# Side chains at the interface of a lipocalin and a helical minibinder

A phenylalanine followed directly by a proline forms a distinctive nonpolar patch in one loop of our target, a lipocalin family protein from Bacteroidota. The starting design, a 79-residue minibinder, lays its first helix across this patch and the neighbouring strands and loops.

Target sequence: MKKLMCLLSIAILTGAGCSKKDKTETCPVTKESVAGSYRLVAFKMNGVDALDLTFQTCTKDDIVTLKADGTYDYTDAGVSCDPSSNSTGSWTLSGNTFTIDYFPFPLTIQSFDCSNLSGTAVYSGVNIEATFRKQ

Starting binder: QLSLAEVLLIAELVVLQVFRHRGFESVEEVEERMEEVKEELRKLLGELFERYFDASEEFFERELEKAIEKYLRAKRAAQ

A model of the two together, with the target as the first chain:
């Protein structure tokens, strides 16, 4: 008559059934952890790849070196733009809000796996995704 | 099949690319940079550039001028 005992045993069987995808590293989204040298490797507008439609070959190879003090160096690397130039600028990270004058809009950081720094924005009604990869 | 908003965003980002590499903005440099922006947009967009600029050249020249002014204003404010 007591089927209630069978129902109680159901709640215990879970834990071990969780499937984990992979041993993907994650890093804290902090200035110290994010600091490093990056190249833009992905840029999407409204879910469509727009990297090659938006960035020149000479720009896509450039290196952005984020420093923990909130400055960055821009290095014209690989195939140089003509004339080539290096420059400096500033960047900020407050919570998940990443600003860099590389873009006219802030990025909301969605993920950082210690190598790929990915963020999103909405600018002028366009949904943007961008990924910088550590060099 | 880019929307107008997407094309204008690409144009603004090309302005940033052209002006970042050159650094400065005398009147003569701005005119040369404007022509360089158009050249780069032509390379990036191909036939889409012809479609947008030929159909509405005055409109797109105006939008490029706005993007350049916005960049120059932002650069001064970031000192």
């Amino acid at each position: 008559m007591k089927k209630l005992m069978c129902l109680l045993s159901i709640a215990i069987l879970t834990g071990a059934g969780c499937s984990k995808k992979d041993k993907t590293e994650t890093c804290p989204v902090t200035k110290e952890s994010v600091a490093g040298s990056y190249r833009l490797v992905a840029f999407k507008m409204n879910g469509v790849d727009a990297l090659d439609l938006t960035f020149q070959t000479c720009t896509k190879d450039d290196i952005v070196t984020l420093k923990a003090d909130g400055t960055y160096d821009y290095t014209d690397a690989g195939v140089s733009c003509d004339p080539s130039s290096n420059s400096t600028g500033s960047w900020t990270l407050s919570g998940n809000t990443f600003t860099i004058d590389y873009f006219p809009f802030p990025l909301t950081i969605q993920s950082f796996d210690c190598s790929n720094l990915s963020g999103t924005a909405v600018y002028s009604g366009v949904n943007i995704e961008a990924t910088f990869r550590k060099q | 099949q880019l929307s107008l908003a997407e094309v204008l965003l690409i144009a603004e980002l090309v302005v940033l690319q052209v002006f970042r590499h050159r650094g400065f903005e005398s009147v003569e440099e701005v005119e040369e940079r404007m022509e360089e922006v158009k050249e780069e947009l032509r390379k990036l967009l191909g036939e889409l550039f012809e479609r947008y600029f030929d159909a509405s050249e005055e409109f797109f020249e105006r939008e490029l001028e706005k993007a350049i002014e916005k960049y120059l204003r932002a650069k001064r404010a970031a000192q």

All structures and effects on binding described here are computed, not measured. Each variant is compared with the baseline, the best design so far. Substitutions always refer to the binder.

## E12V and R20W

In the binder's first helix, Glu12 touches target Pro104 and hydrogen-bonds to Tyr123, while Arg20 lies against target Tyr74 and Tyr102. With valine and tryptophan in their places, the variant is predicted to bind far more weakly. It cannot be placed reliably on the target, so its contacts are unknown. Both substitutions remove a charged, hydrogen-bonding side chain, and either could be responsible.

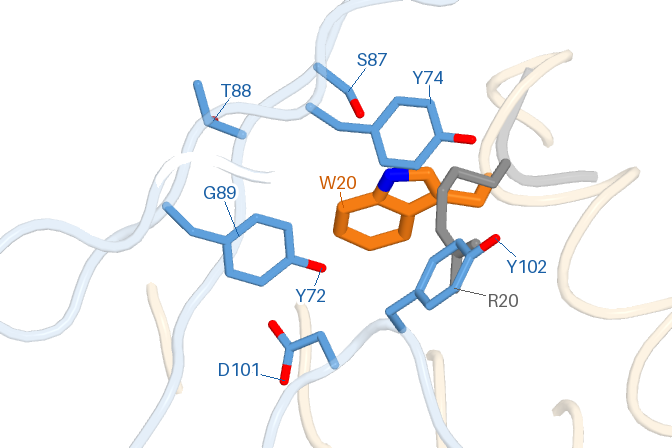
R20W near target Tyr74, Asp101 and Tyr102, with the old side chain in gray, the new one in orange and target residues in blue. The close-ups each come from a single predicted structure, whose polar contacts are dashed; the description keeps to bonds found in a majority of the models.

## L13P and R22Y

Binder Leu13 nestles among target Phe43, Thr54, Phe103 and Pro104, and binder Arg22 touches Pro83 and bonds to the backbone of Asp82. Changing them to proline and tyrosine makes the modelled interaction much weaker, with no dependable binding position. Proline is the likelier culprit, since it lacks the backbone NH that a helix needs, but the pair does not isolate it.

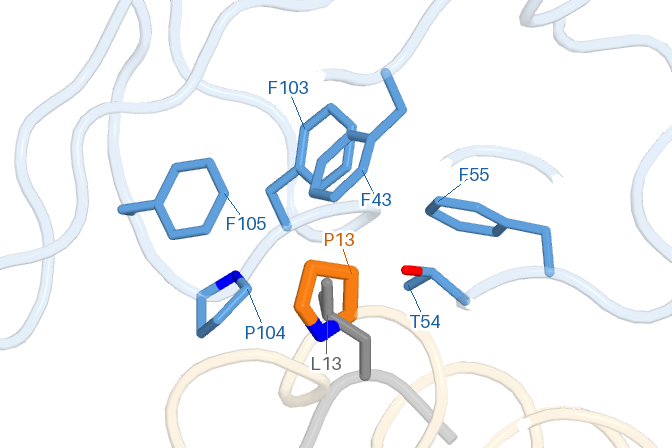
L13P laid onto the earlier design's pose, among target Phe43, Thr54, Phe103 and Pro104.

## E40Y

Glu40, in the binder's second helix, rests against target Gln56. Tyrosine here is predicted to be beneficial, and this variant becomes the baseline. Yet Tyr40 makes no persistent contact with the target. Elsewhere, binder His21 gains a contact with target Thr59, while several interactions disappear, including Arg22's bond to target Asp82. The contacts do not explain the gain.

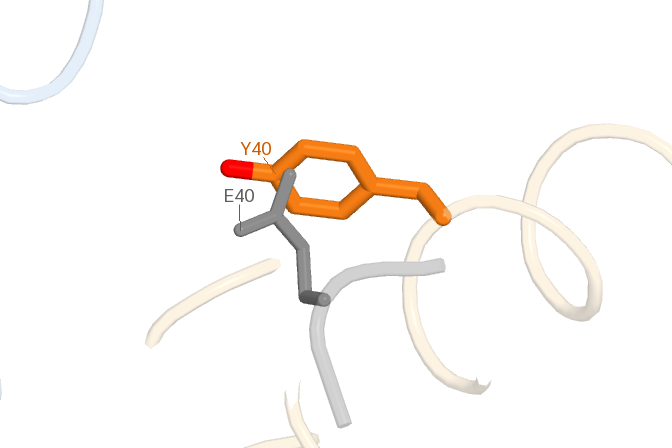
E40Y, with the old binder laid onto the new pose and no target residue close enough to be drawn.

## R22Q

Binder Arg22 now has no consistent partner on the target. Replacing it with glutamine is predicted to be neutral, so the baseline stands. Gln22 does touch target Pro83, a reminder that an added contact need not improve a design.

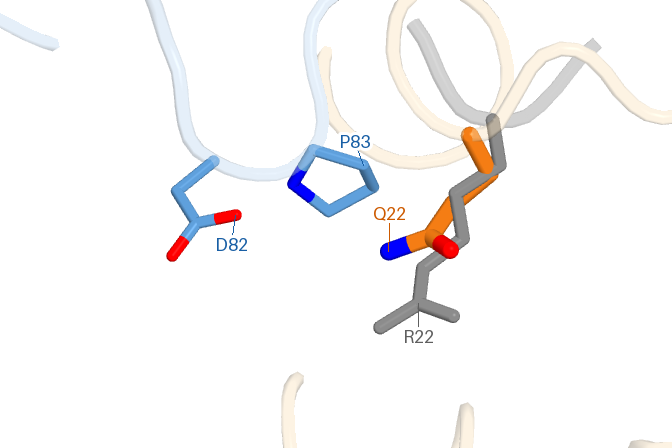
R22Q beside target Asp82 and Pro83.

## E6W

Near the start of the first helix, binder Glu6 lies against target Met45 and Val126 and hydrogen-bonds to Asn46. The tryptophan variant is expected to be a much weaker binder. Its position on the target is uncertain, so we can only infer that the ring is too bulky or that the carboxylate is missed.

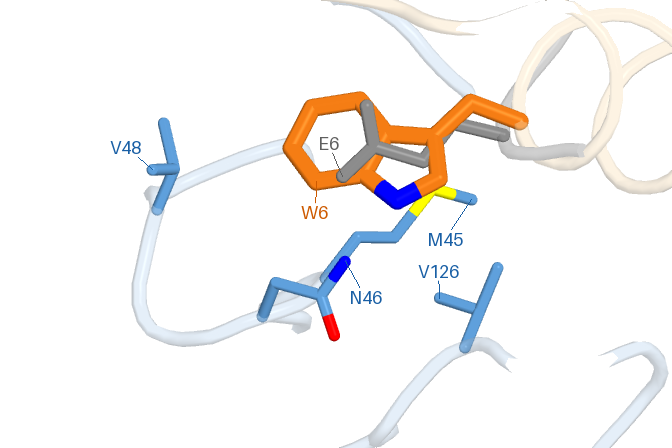
E6W near target Met45, Asn46 and Val126.

## E6K

Lysine reverses the charge of Glu6, the binder's hydrogen-bonding partner for target Asn46. This substitution is predicted to be strongly deleterious. Lys6 still touches target Met45 and Asn46, but the hydrogen bond and the Val126 contact are gone. A long, flexible side chain is apparently not enough: glutamate accepts hydrogen bonds, whereas lysine's ammonium group only donates them.

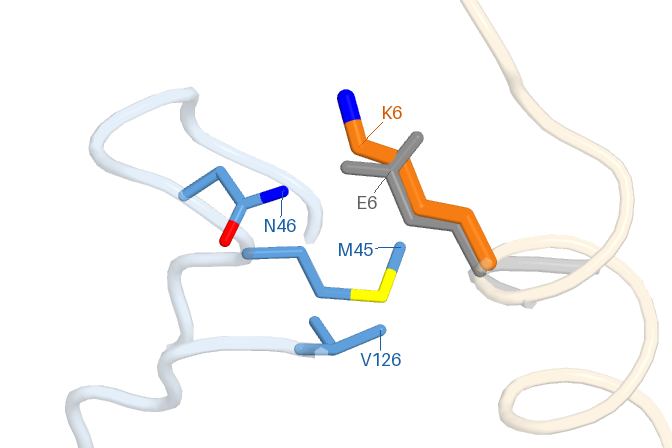
E6K with target Met45, Asn46 and Val126.

## E6L and L16Q

Here leucine replaces Glu6 beside target Met45, Asn46 and Val126, and glutamine replaces Leu16, which covers target Phe103 and Pro104. The modelled interaction gets far weaker. Leu6 keeps the two nonpolar contacts but cannot bond to Asn46, and Gln16 reaches only Pro104. Each substitution gives something up, so the loss cannot be assigned to one.

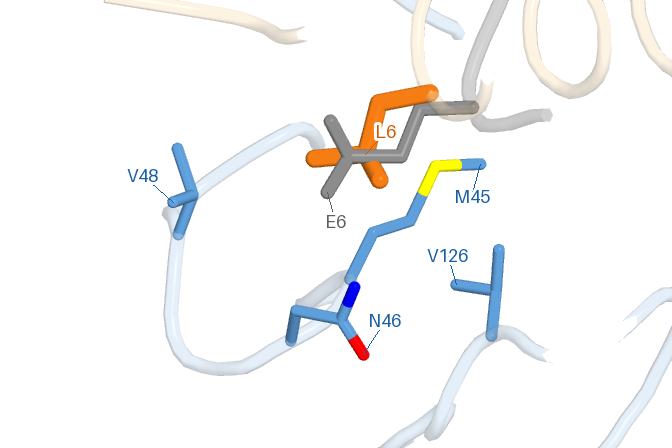
E6L with target Met45, Asn46 and Val126.

## E6F and L48A

Phenylalanine takes the place of Glu6, again beside target Asn46, and alanine replaces Leu48, a second-helix residue that only grazes target Leu53. This design is predicted to bind much more weakly. Phe6 touches target Met45, Asn46 and Val126 without hydrogen bonding, and Ala48 is out of contact. Binder Gln17 also loses its bonds to target Thr54 and Thr59. Although L48A may contribute, the Asn46 bond is a plausible common thread, since none of the replacements at position 6 is seen to keep it.

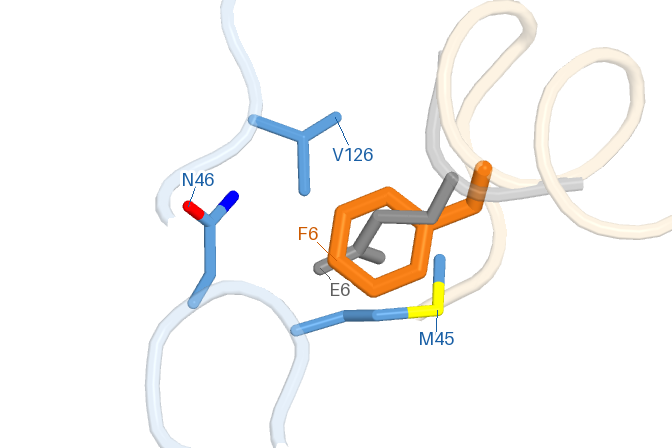
E6F with target Met45, Asn46 and Val126.

## V14R and R22W

Binder Val14, which brushes target Thr54, becomes arginine, and the unengaged Arg22 becomes tryptophan. The variant is predicted to bind more tightly, and both substitutions join E40Y in the baseline.

Arg14 reaches the backbone of target Leu53 with a hydrogen bond, and Trp22 lies against Pro83. Long donors suit exposed backbone carbonyls, and aromatic rings pair well with proline, so either could help. Binder His21 also trades its bonds to target Asp62 and Tyr74 for one to the Pro83 backbone, and binder Tyr52 meets target Leu53.

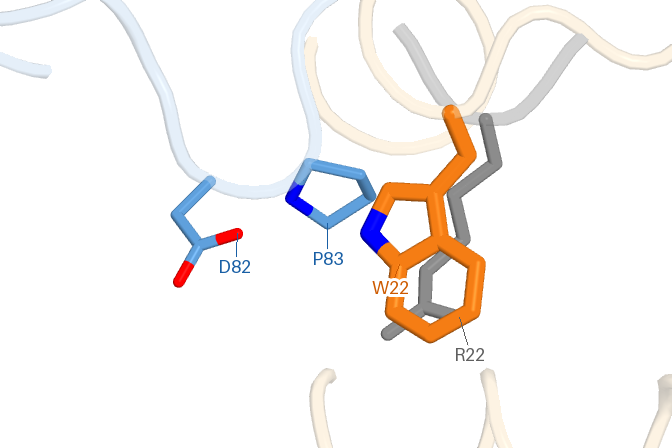
R22W beside target Asp82 and Pro83.

## L16N and Y40R

Asparagine replaces binder Leu16 over target Phe103 and Pro104, and arginine replaces Tyr40, which now skims target Gln56 and Asp82. Together they are predicted to be deleterious. Arg40 gains a hydrogen bond to the Asp82 backbone, but Asn16 makes only glancing contact with target Tyr102 and Pro104. The new bond may be too little to offset the lost nonpolar cover.

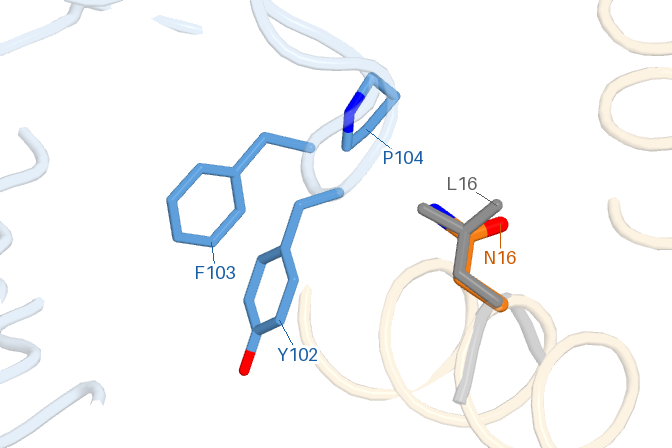
L16N near target Tyr102, Phe103 and Pro104.

## G23K

Gly23 sits in the loop after the binder's first helix, in faint contact with target Ser85. With lysine there, the modelled interaction gets weaker. Lys23 nonetheless touches Ser85 and bonds to the backbone of target Asn86, while binder His21 loses its bond to target Pro83. Glycine allows backbone angles that strain other residues, and this turn may depend on them.

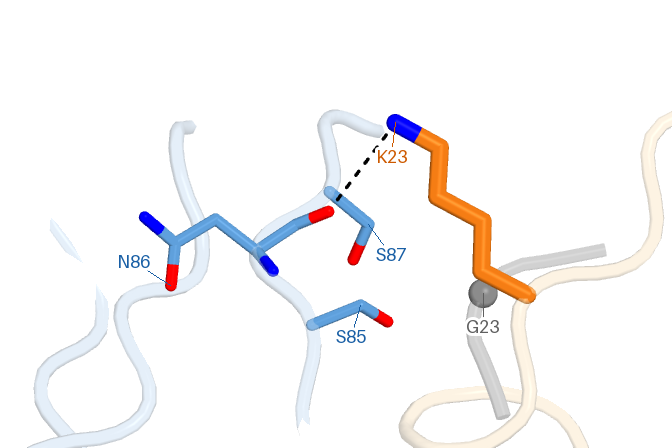
G23K beside target Ser85, Asn86 and Ser87.

## R20E and L44K

Binder Arg20 lies against target Tyr74 and Tyr102 and, in this baseline, bonds to the Tyr102 backbone. Leu44, in the second helix, touches target Gln56. Substituting glutamate and lysine gives what is expected to be a far weaker binder. Glu20 bonds to target Tyr72 and Ser87 and still touches Tyr74 and Tyr102, but loses the backbone bond to Tyr102. Lys44 hardly reaches Gln56. Either charge change could be costly.

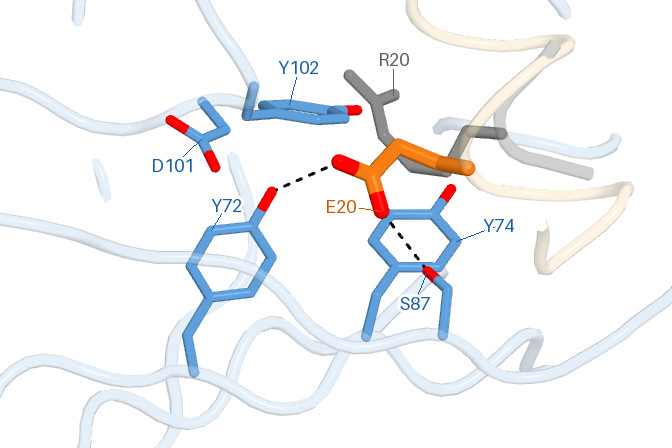
R20E among target Tyr72, Tyr74, Ser87, Asp101 and Tyr102.

## L16N

Now the exchange of binder Leu16, which covers target Phe103 and Pro104, is made alone. The asparagine variant is predicted to bind more weakly. Asn16 again loses Phe103 and only skims Tyr102 and Pro104, so this substitution could account for the earlier result with Y40R. Together with the glutamine variant, it suggests that a polar amide is a poor partner for this hydrophobic patch.

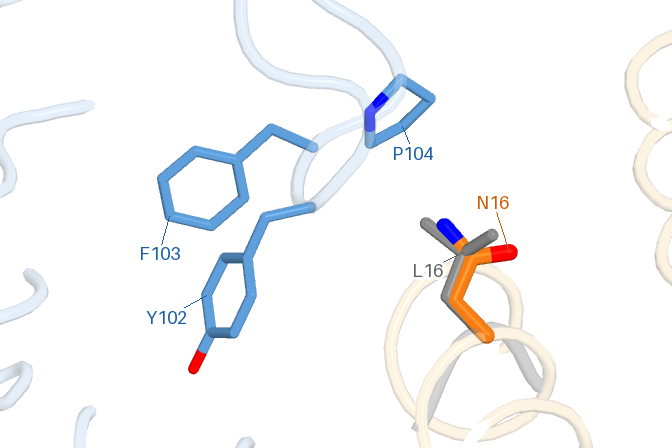
L16N on its own, near target Tyr102, Phe103 and Pro104.

## R20E

Glutamate alone replaces binder Arg20 beside target Tyr74 and Tyr102. The modelled interaction weakens sharply, so a large loss does not require L44K. Glu20 again bonds to target Tyr72 and Ser87, but gives up Tyr74 and the bond to the Tyr102 backbone. Arginine probably suits this spot because its flat, positive head can lie against aromatic rings and donate to a carbonyl. Nearby target Asp101 may also repel a glutamate.

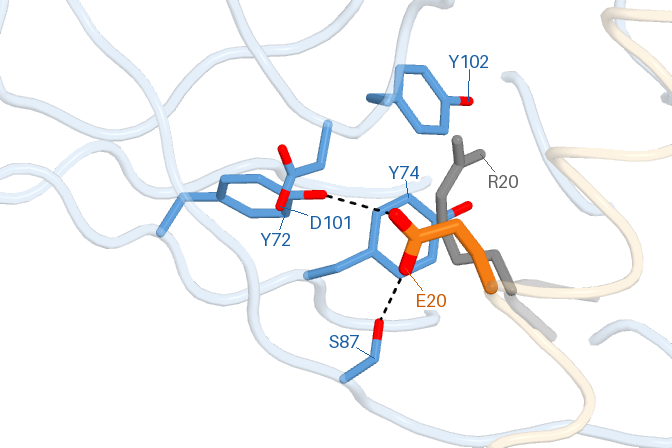
R20E on its own, among target Tyr72, Tyr74, Ser87, Asp101 and Tyr102.

## R14W and Y40L

Tryptophan replaces binder Arg14, which bonds to the backbone of target Leu53, and leucine replaces Tyr40 at the fringe of target Gln56 and Asp82. The pair is predicted to be highly deleterious. Trp14 touches target Thr54 and Gln56 and bonds to the Thr54 backbone instead. Leu40 has no lasting contact, and binder Leu44 loses Gln56. The bulky ring may crowd out Leu44, but the loss of Tyr40 could matter too.

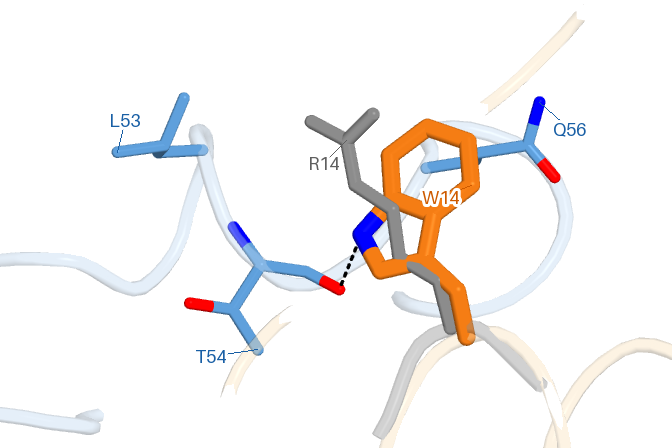
R14W beside target Leu53, Thr54 and Gln56.

## Y40R and L44K

Both substitutions put positive charge on the second helix, where Tyr40 grazes target Gln56 and Asp82 and Leu44 rests on Gln56. This variant is expected to be a weaker binder. Arg40 only brushes target Asp82 and Pro83. Lys44 hydrogen-bonds to Gln56, but binder Gln17 loses its bond to that residue's backbone. The new interaction may come at the expense of a better one, though neither substitution is isolated.

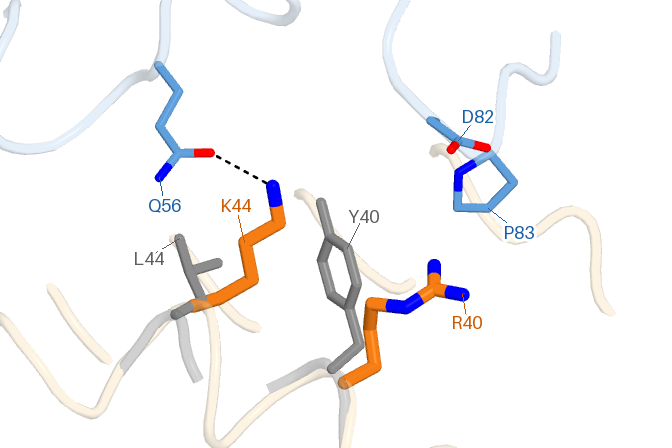
Y40R and L44K near target Gln56, Asp82 and Pro83.

## Q17V

Binder Gln17 hydrogen-bonds to target Thr59 and the backbones of Thr54 and Gln56, and also touches Phe55. Valine in its place is predicted to be deleterious. Val17 keeps contact with Phe55 and Thr59 but cannot form any of the side-chain hydrogen bonds. This stretch of the target probably needs an amide's ability to both donate and accept.

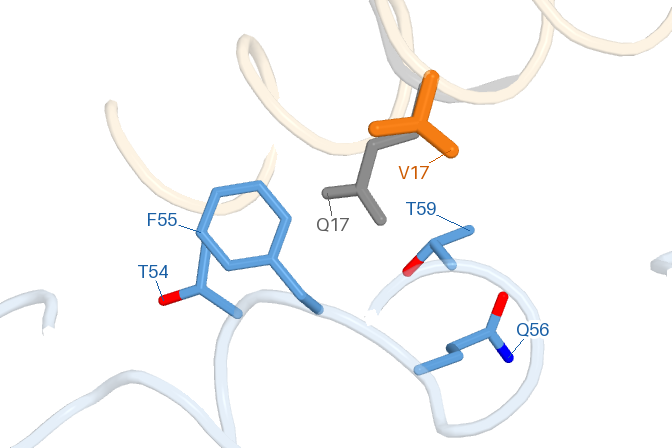
Q17V among target Thr54, Phe55, Gln56 and Thr59.

## L44A

Alanine shortens binder Leu44, which leans on target Gln56. The modelled interaction gets weaker. Ala44 no longer holds any contact with the target, and the rest of the interface changes little. Leucine's bulk therefore seems useful, either against Gln56 or in supporting the binder's own helices.

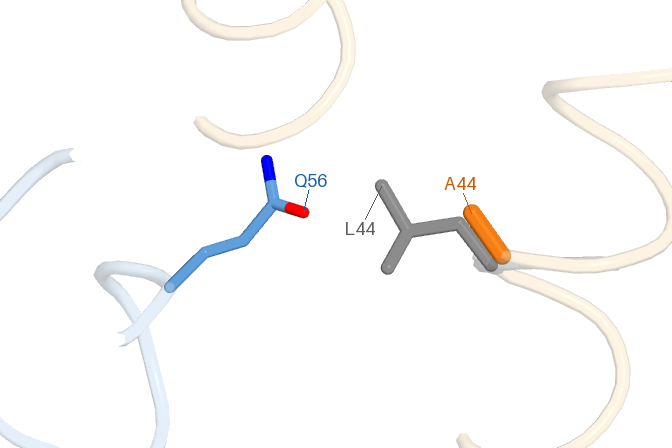
L44A near target Gln56.

## H21Y

Binder His21 touches target Cys81, bonds to the Pro83 backbone and makes a backbone-to-backbone bond with Ser85. Tyrosine here is predicted to be neutral, and the baseline is retained. Tyr21 keeps the Cys81 and Ser85 interactions and loses the Pro83 bond. It also bonds to target Gln56 and reaches Cys58 and Thr59, so gains and losses may roughly cancel.

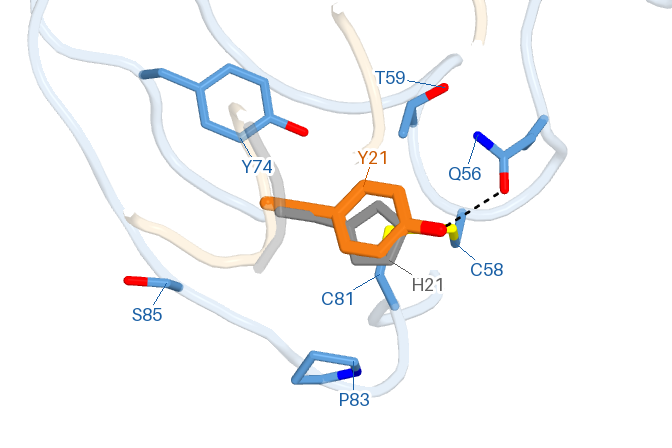
H21Y among target Gln56, Cys58, Thr59, Cys81, Pro83 and Ser85.

## The resulting design

The best design carries V14R, R22W and E40Y. It is predicted to bind far more tightly than the starting design, and its interface is modelled with confidence.

Final binder: QLSLAEVLLIAELRVLQVFRHWGFESVEEVEERMEEVKEYLRKLLGELFERYFDASEEFFERELEKAIEKYLRAKRAAQ

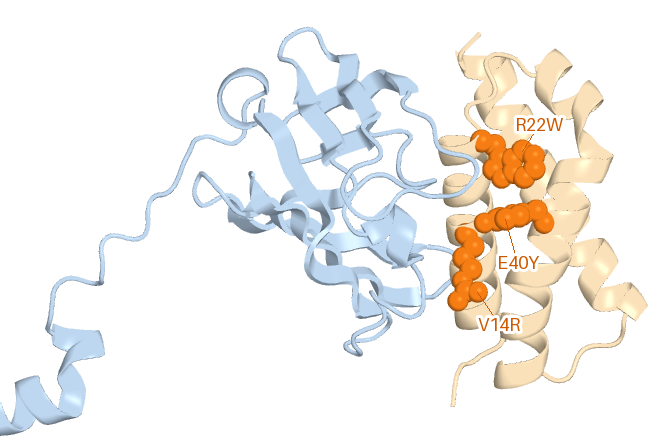
The final complex, with the target in pale blue, the binder in pale orange and the side chains that differ from the start as orange spheres.

## What this target wants from a binder

The predictions favor a first helix with a hydrophobic face. Binder Leu9 and Ile10 cover target Met45 and its neighbours, while Leu13 and Leu16 meet Phe103 and Pro104. Only Leu16 is varied alone, so the case for the others rests mainly on their contacts.

Around that face, they favor specific polar partners: Glu6 for target Asn46, Gln17 for the stretch from Thr54 to Thr59, and Arg20 for Tyr74 and Tyr102. Binder Glu12 also bonds to target Tyr123, though its contribution is not isolated. Arg14 and Trp22 are favored as a pair, reaching target Leu53 and Pro83. Position 21 accepts histidine or tyrosine. Beyond the first helix, the predictions favor glycine at 23, leucine at 44 and tyrosine at 40, the last for reasons its contacts do not reveal.

They argue against bulky, nonpolar or positive replacements at 6, polar amides at 16, loss of hydrogen bonding at 17, negative charge at 20 and, less directly, proline within the helix. Several variants gain hydrogen bonds and are still predicted to bind more weakly, so weigh each new contact against what it displaces.